Engineer: The target, a four helix bundle protein from an Acidobacteriota bacterium, has a helical glutamate that pairs with arginines on our 87-residue minibinder.

The target sequence is MPTVYAPVPRDATAVPAQSSDSSAALLDAEKLVCYRLAVEFQTLATRLVPRQRGVLLATLRDQLDRASVSIVLNIAEGAGRFSPPDKARFYTMARGSATECGALVDLLLVRRLITNALHAQARTLIIRIVQMLTRLSASMASRRASREEP

The starting binder is MFDPFAGVEDFPSDSPEEAIRDALVLMRAWIRMYIRENGRPPSYEEILRVLRRNAKFFGLKSEEEIEEVARRAYRAAERILEEVEEE

Computed backbone of the complex, before any changes:
């Protein structure tokens, strides 16, 4: 069951308070906007390629499923790591998976398997995820410098 | 303490039209999340509040852009509700 919540109220990393359960603990990844957007993209990805017969379509669908899931899992792994180099490594892998999704949705468009509108939706989410992961990796380098100063 | 963040607050775009289009995609994602959590679409006021508080995240630079995205997102909210209900 996917639960996705993207915009952050005052803190870019904060999850807005939920009305029904204020005592719920959050995993580190659940606090990241890029994680929540990756989950929403994965949900969109499952709808881009409906189940159909045909070897090529099944192949592209399976590749998109794998790559879109990999974004989510690599962000979760990086968020759970303690060291900035480890975090950066996993966020970079997540970014790579997002870039792969970009190529896959381009192929779907070229083969006329999705509409321009659906391609644009997927592309906007993918680009935002890539941008956030790029800056998150850079933030790991800044975090190391700040830790050394105190 | 190390704090992993994705606090990218400025997402440049090539034009106001591109900024509005991109913000709408992000706002449609937020509306889907809202509906899954609350069982109803958000009000216009709730949409405006999120956009105003997070304008940099949405790539919006002016109140005019914010209001345009809000109007379009609100008009789409019933279709988005139907989409979520059909999942």
């Amino acid at each position: 069951m996917p639960t996705v919540y993207a915009p952050v109220p005052r803190d870019a990393t904060a999850v807005p308070a939920q009305s029904s359960d204020s005592s719920a603990a959050l995993l580190d990844a659940e606090k990241l906007v890029c994680y929540r957007l990756a989950v929403e993209f994965q949900t969109l990805a499952t709808r881009l390629v409906p189940r159909q017969r045909g070897v090529l379509l099944a192949t592209l669908r399976d590749q998109l499923d794998r790559a879109s899931v990999s974004i989510v899992l690599n962000i979760a792994e990086g968020a759970g790591r303690f060291s900035p180099p480890d975090k950066a490594r996993f966020y970079t892998m997540a970014r790579g998976s997002a870039t792969e999704c970009g190529a896959l949705v381009d192929l779907l468009l070229v083969r006329r398997l999705i509409t321009n509108a659906l391609h644009a939706q997927a592309r906007t989410l993918i680009i935002r995820i890539v941008q956030m992961l790029t800056r998150l990796s850079a933030s790991m380098a800044s975090r190391r410098a700040s830790r050394e100063e105190p | 303490m190390f704090d992993p963040f994705a606090g990218v607050e400025d997402f440049p775009s090539d034009s106001p039209e591109e900024a509005i289009r991109d913000a709408l995609v992000l706002m449609r994602a937020w509306i889907r999340m809202y509906i899954r959590e609350n069982g109803r679409p958000p009000s216009y006021e709730e949409i405006l509040r999120v956009l105003r508080r997070n304008a940099k995240f949405f790539g919006l630079k002016s109140e005019e852009e914010i209001e345009e995205v809000a109007r379009r997102a609100y008009r789409a909210a019933e279709r988005i509700l139907e989409e979520v209900e059909e999942e």

What surrounds that glutamate?

Analyst: It is target E40, which meets binder A29, R32, M33 and R36 on helix 1. The same helix also lies against target Q121, T124, L125 and R128. All structures and binding effects here are computed with a model, and none is measured.

Engineer: Binder E9, in the opening loop, grazes target R135. Would dropping E9K from the panel mean missing a better binder?

Analyst: No, predicted binding declines, and the model finds no reliable pose. Reversing the charge near an arginine probably replaces attraction with repulsion.

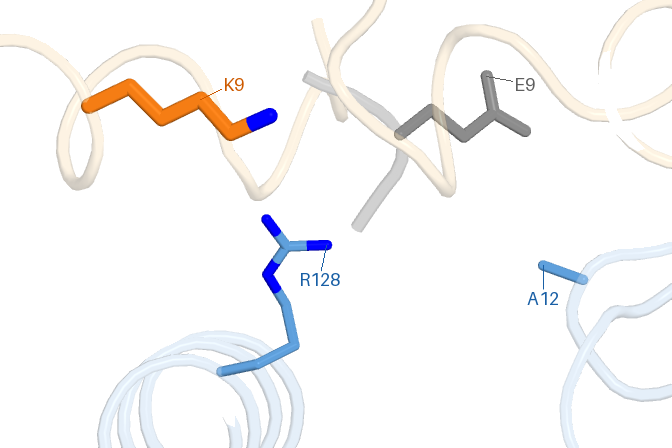
E9K is overlaid on the earlier pose near target A12 and R128, with the old side chain gray, the new one orange and target residues blue. In every panel, a dashed line is a polar contact in that particular model; a bond that most other predictions lack is treated as absent in the text.

Engineer: Binder N54, on helix 2, brushes target P7, V8 and P9. Characterise the effect of N54F.

Analyst: Very unfavourable in the prediction. No convincing complex forms. This position may prefer a small polar side chain to an aromatic ring.

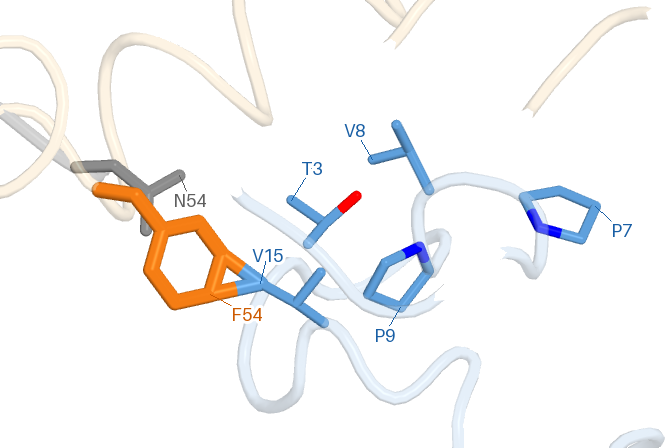
N54F is shown with target T3, P7, V8, P9 and V15.

Engineer: Binder V50, also on helix 2, has no lasting target contact. Does V50P do anything to binding?

Analyst: Yes, it is predicted to weaken it, and the pose becomes uncertain. Proline cannot donate a backbone hydrogen bond, so it likely disturbs the helix.

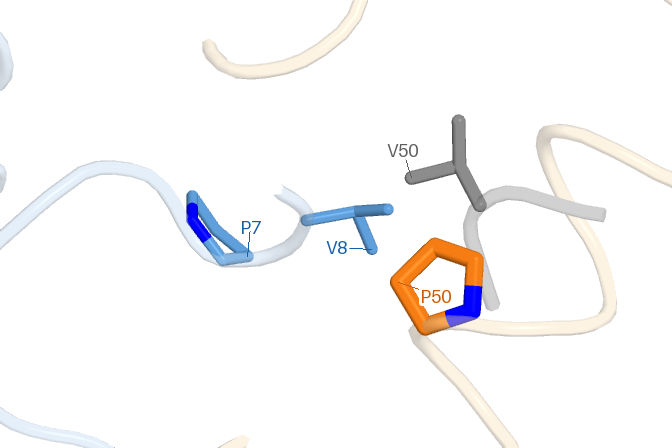
V50P is shown with target P7 and V8.

Engineer: Binder F5, in the loop, makes no steady contact, while D22 on helix 1 rests against target T124 and hydrogen bonds to it. What's the effect of F5V with D22L?

Analyst: Negative, and strongly so in the model, which cannot place the binder with confidence. Leucine's side chain cannot make that hydrogen bond, but F5V may share the blame.

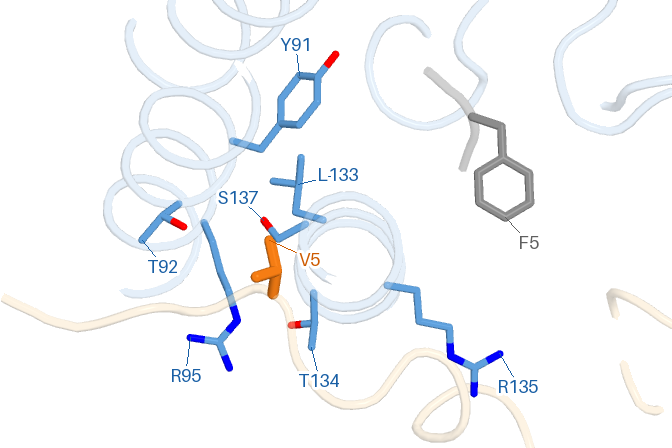
F5V is overlaid on the earlier pose near target Y91, R95 and R135.

Engineer: Binder F2, in the loop, holds no regular contact with the target. Determine whether binding rises after F2Y.

Analyst: No, predicted binding falls. Y2 makes no steady contact either, but the pose moves and binder F11 loses its packing on target Q131. The added hydroxyl may act indirectly, by changing how the loop sits.

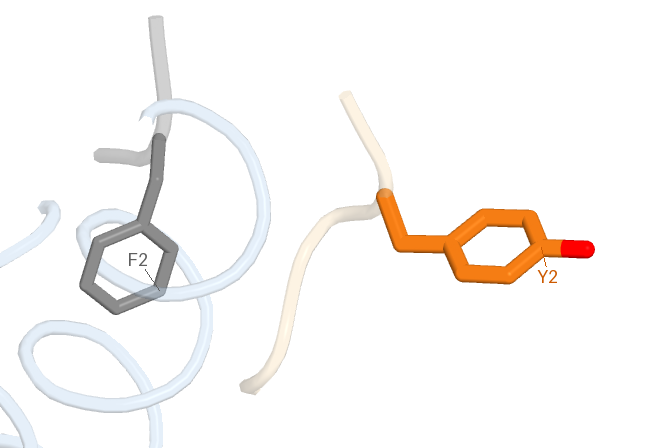
F2Y is shown with the old binder laid onto the new pose and no target residue close enough to draw.

Engineer: Binder E37, on helix 1, skims target Q18, and the terminal E87 forms a salt bridge with target R47. Do E37I and E87W together make the binder less effective?

Analyst: Yes, much less effective by prediction, with no dependable pose. Losing the charge pair with R47 is a plausible cause, though this design cannot separate the substitutions.

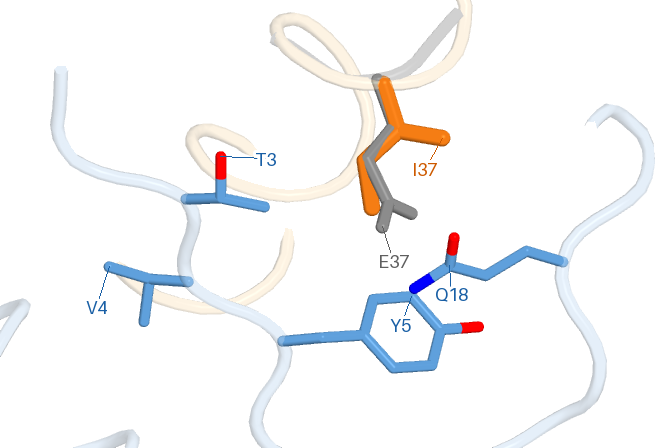
E37I is overlaid on the earlier pose near target T3, V4, Y5 and Q18.

Engineer: Binder F2 has no steady partner, and R36 pairs with target E40 while lying near the similarly charged target R47. Would I miss a better binder by dropping F2W with R36M?

Analyst: No, modelled binding declines sharply and no pose is trustworthy. Methionine removes any repulsion from R47 but also gives up the salt bridge, which may matter more. F2W could contribute too, since F2Y already did harm there.

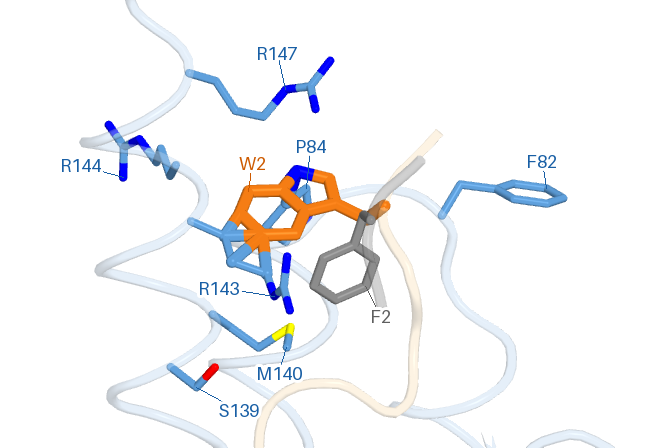
F2W is shown with target F82, P84, M140 and R143.

Engineer: Binder P12, in the loop, has no persistent target contact. How would you characterise P12G?

Analyst: Unfavourable, as predicted binding suffers. Glycine gains no contact and the pose shifts. Proline restricts the backbone, so it may help hold neighbouring binder F11 in place.

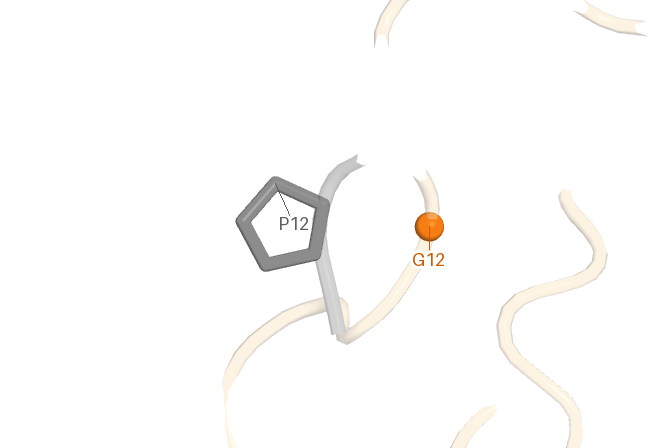
P12G is shown with the old binder laid onto the new pose and no target residue within drawing range.

Engineer: Binder P4, in the loop, lacks a steady contact, and N54 just reaches target P7, V8 and P9. Does P4V with N54W do anything to binding?

Analyst: Yes, the model has it weakening. In a shifted pose, binder V4 grazes target P2 and T3, and W54 packs against target A6 and P7. An aromatic ring can therefore be accommodated here, but neither design with one improves. Freeing the loop through P4V might also carry a cost.

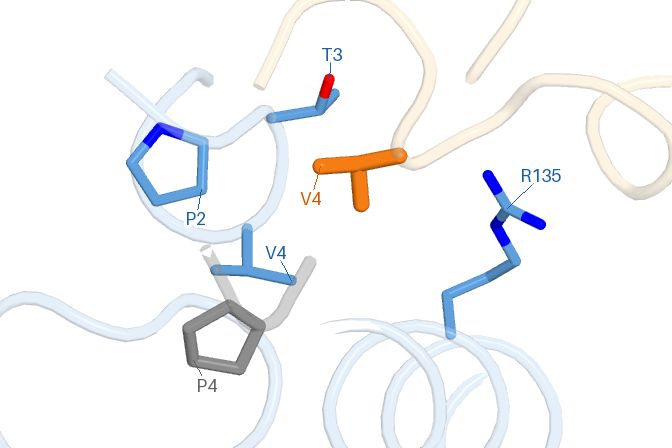
P4V is shown near target P2, T3, V4 and R135, with the old binder laid onto the new pose.

Engineer: Binder V8, in the loop, packs against target R135. What is the effect of V8E?

Analyst: Positive. Predicted binding improves, and this design becomes the current lead. E8 itself makes no steady contact, but the pose adjusts and binder E9 gains a salt bridge with R135. A more acidic loop probably suits that arginine, which fits the E9K result.

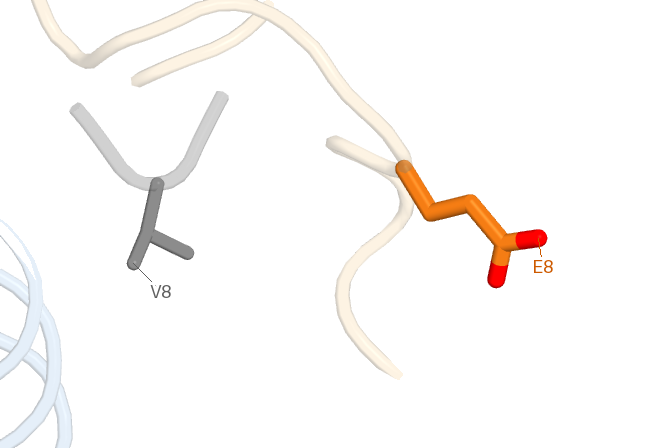
V8E is shown with the old binder laid onto the new pose and no target residue near enough to draw.

Engineer: In the current lead, binder D22 still packs and hydrogen bonds with target T124. Does binding rise after D22N?

Analyst: No, it falls steeply in the prediction, although N22 keeps both interactions. The pose changes, binder W30 comes to rest on target P9, and binder M33 leaves target E40. Asparagine is close to aspartate in shape, so the negative charge may be what counts. D22L removed that charge as well.

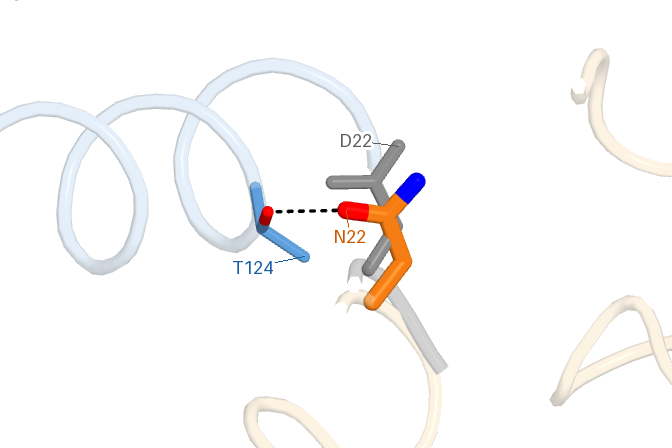
D22N is shown with target T124.

Engineer: Binder A29 sits against target E40, and R75 on helix 3 has no steady contact. Does A29V with R75E make the current lead less effective?

Analyst: Yes, it is predicted to be less effective. V29 touches target L37 as well as E40, and E75 finds no partner. The binder shifts and its E9 loses the bridge to target R135. The branched valine may be too bulky, though both substitutions remain suspects.

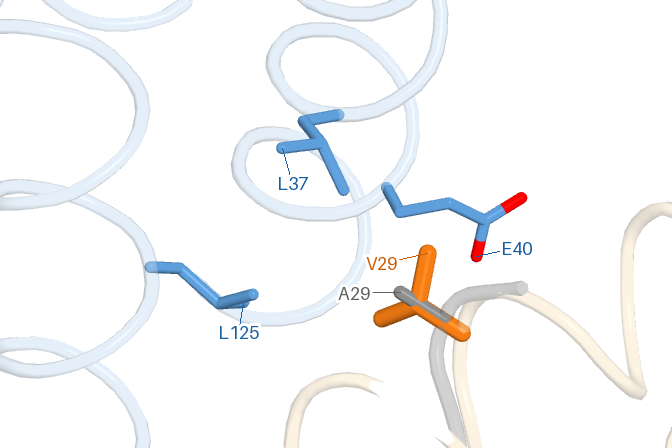
A29V is shown with target L37, E40 and L125.

Engineer: Neither binder R53 on helix 2 nor E85 on helix 3 steadily touches the target. If I drop R53H with E85L, do I miss a better binder?

Analyst: No, it is expected to bind about the same, so the current lead stands. The pose moves, but neither new side chain engages the target, which probably explains the tolerance.

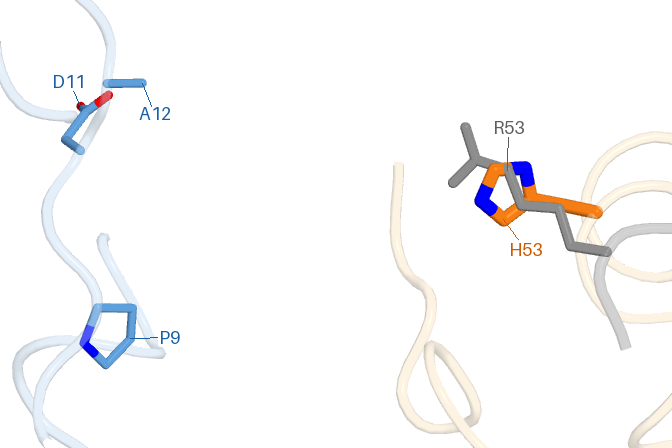
R53H is shown with target P9, D11 and A12.

Engineer: Take A29V with R53H, where binder A29 packs on target E40 and R53 has no steady partner. Characterise that pair.

Analyst: Strongly unfavourable for predicted binding. V29 again reaches target L37 and E40, while H53 makes no lasting contact. The pose shifts, and the binder loses both the E9 bridge to R135 and the M33 packing on E40. R53H was tolerated in the previous design, so valine wedging the helices apart is the likelier cause, though A29V never appears alone.

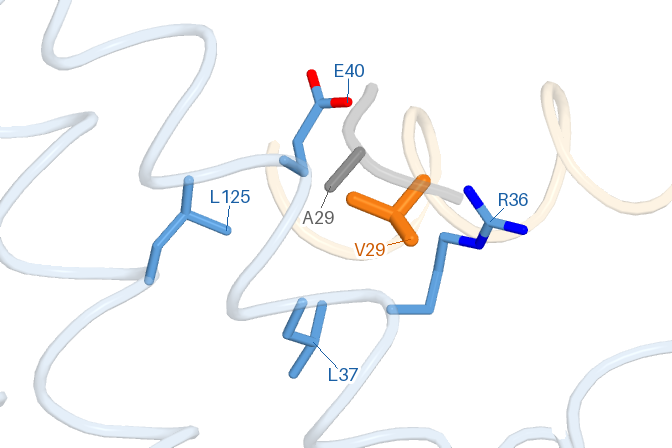
A29V is shown with target R36, L37, E40 and L125.

Engineer: Binder V50 and R75 both lack steady target contacts. Does V50A with R75E do anything at all?

Analyst: Yes, it strengthens predicted binding, and this design is now the current lead, with V8E retained. The pose shifts, yet neither new residue steadily touches the target, so the contacts don't explain the gain. Alanine favours helices, unlike the earlier proline, and R75E makes the binder more negative opposite an arginine-rich site. Either could help, and neither is isolated.

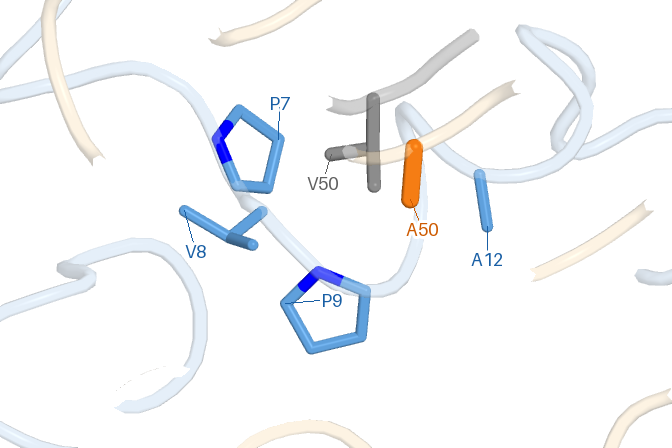
V50A is shown with target P7, V8, P9 and A12.

Engineer: Binder R32 bridges to target E40 and lies near target R47, while E83 on helix 3 has a backbone hydrogen bond with R47. What is the effect of R32Y with E83D?

Analyst: Negative, by a wide predicted margin, and the model settles on no pose. Tyrosine cannot replace the positive charge facing E40, which seems the larger chemical change, but E83D may also unsettle the helix end.

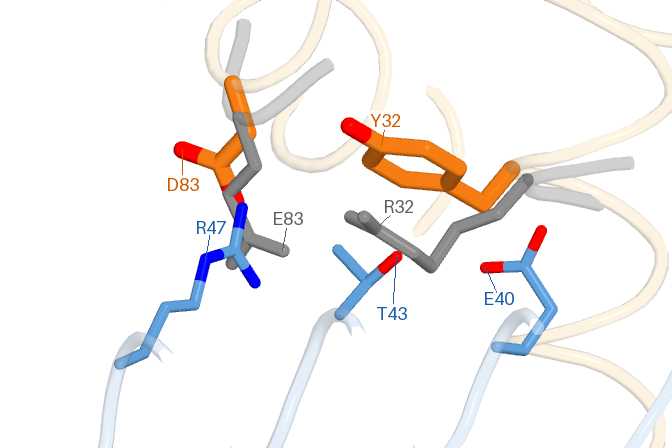
R32Y and E83D are overlaid on the earlier pose near target E40, T43 and R47.

Engineer: Binder F58, on helix 2, has no steady target contact, and E87 pairs with target R47. Determine whether binding rises after F58A with E87Q.

Analyst: No, computed binding falls a long way, leaving no credible pose. Glutamine removes the side-chain charge facing R47, while F58A might hollow out the binder's own packing. Their shares are unknown.

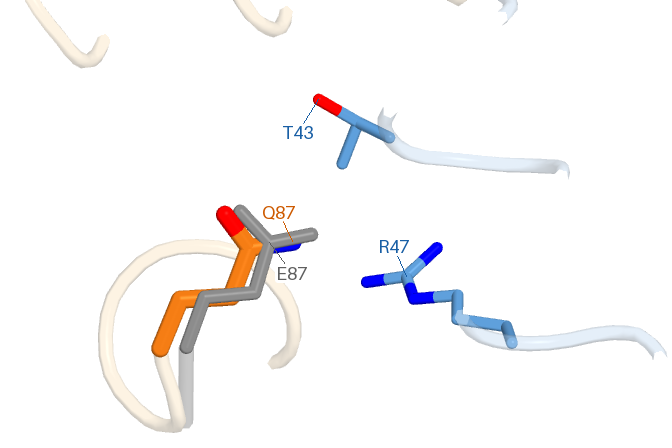
E87Q is overlaid on the earlier pose near target T43 and R47.

Engineer: Binder F2 still has no steady contact. F57, on helix 2, packs against target V33 and M132 and has a backbone hydrogen bond with target R128. Does F2Y with F57L make the binder less effective?

Analyst: Yes, far less effective in the model, with no reliable placement. Leucine may fill that hydrophobic patch less well than phenylalanine. However, F2Y alone harmed the starting design, so F57L cannot take all the blame.

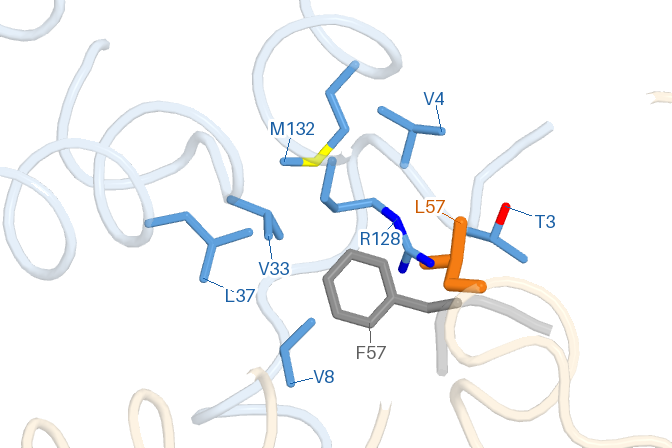
F57L is overlaid on the earlier pose near target V33, L37, R128 and M132.

Engineer: Which design comes out best overall?

Analyst: The one carrying V8E, V50A and R75E. It is predicted to bind far better than the start, with a confidently modelled interface.

Its sequence is MFDPFAGEEDFPSDSPEEAIRDALVLMRAWIRMYIRENGRPPSYEEILRALRRNAKFFGLKSEEEIEEVARRAYEAAERILEEVEEE

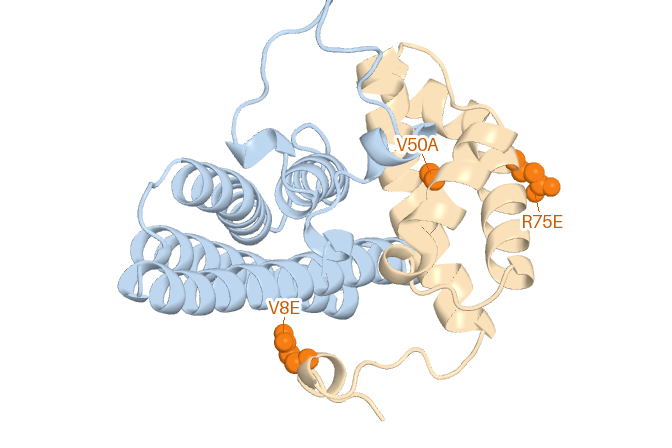
The whole final complex is shown with the target pale blue, the binder pale orange and side chains that differ from the start as orange spheres.

Engineer: So what does this target want from a binder?

Analyst: The predictions favour a helix presenting arginines at binder positions 32 and 36 to target E40, with a small alanine at 29 and methionine at 33. Further along that face, binder D22 meets target T124, and asparagine is a poor replacement. Hydrophobic binder V25 and L26 cover target L125, L37 and R128. Binder F57 packs on target V33 and M132, F11 rests on target Q131, and E83 and the acidic E87 engage target R47. Much of this rests on modelled contacts or paired substitutions, so individual contributions are uncertain.

The predictions also favour glutamates at binder positions 8 and 9, although the bridge to target R135 is not among the final design's steady contacts, and A50 together with E75. They argue against removing the charge pairs, adding bulk at 29, or placing aromatics at 54, proline at 50 or lysine at 9. They also favour keeping binder F2 and P12, which matter in the model even without steady contact with the target.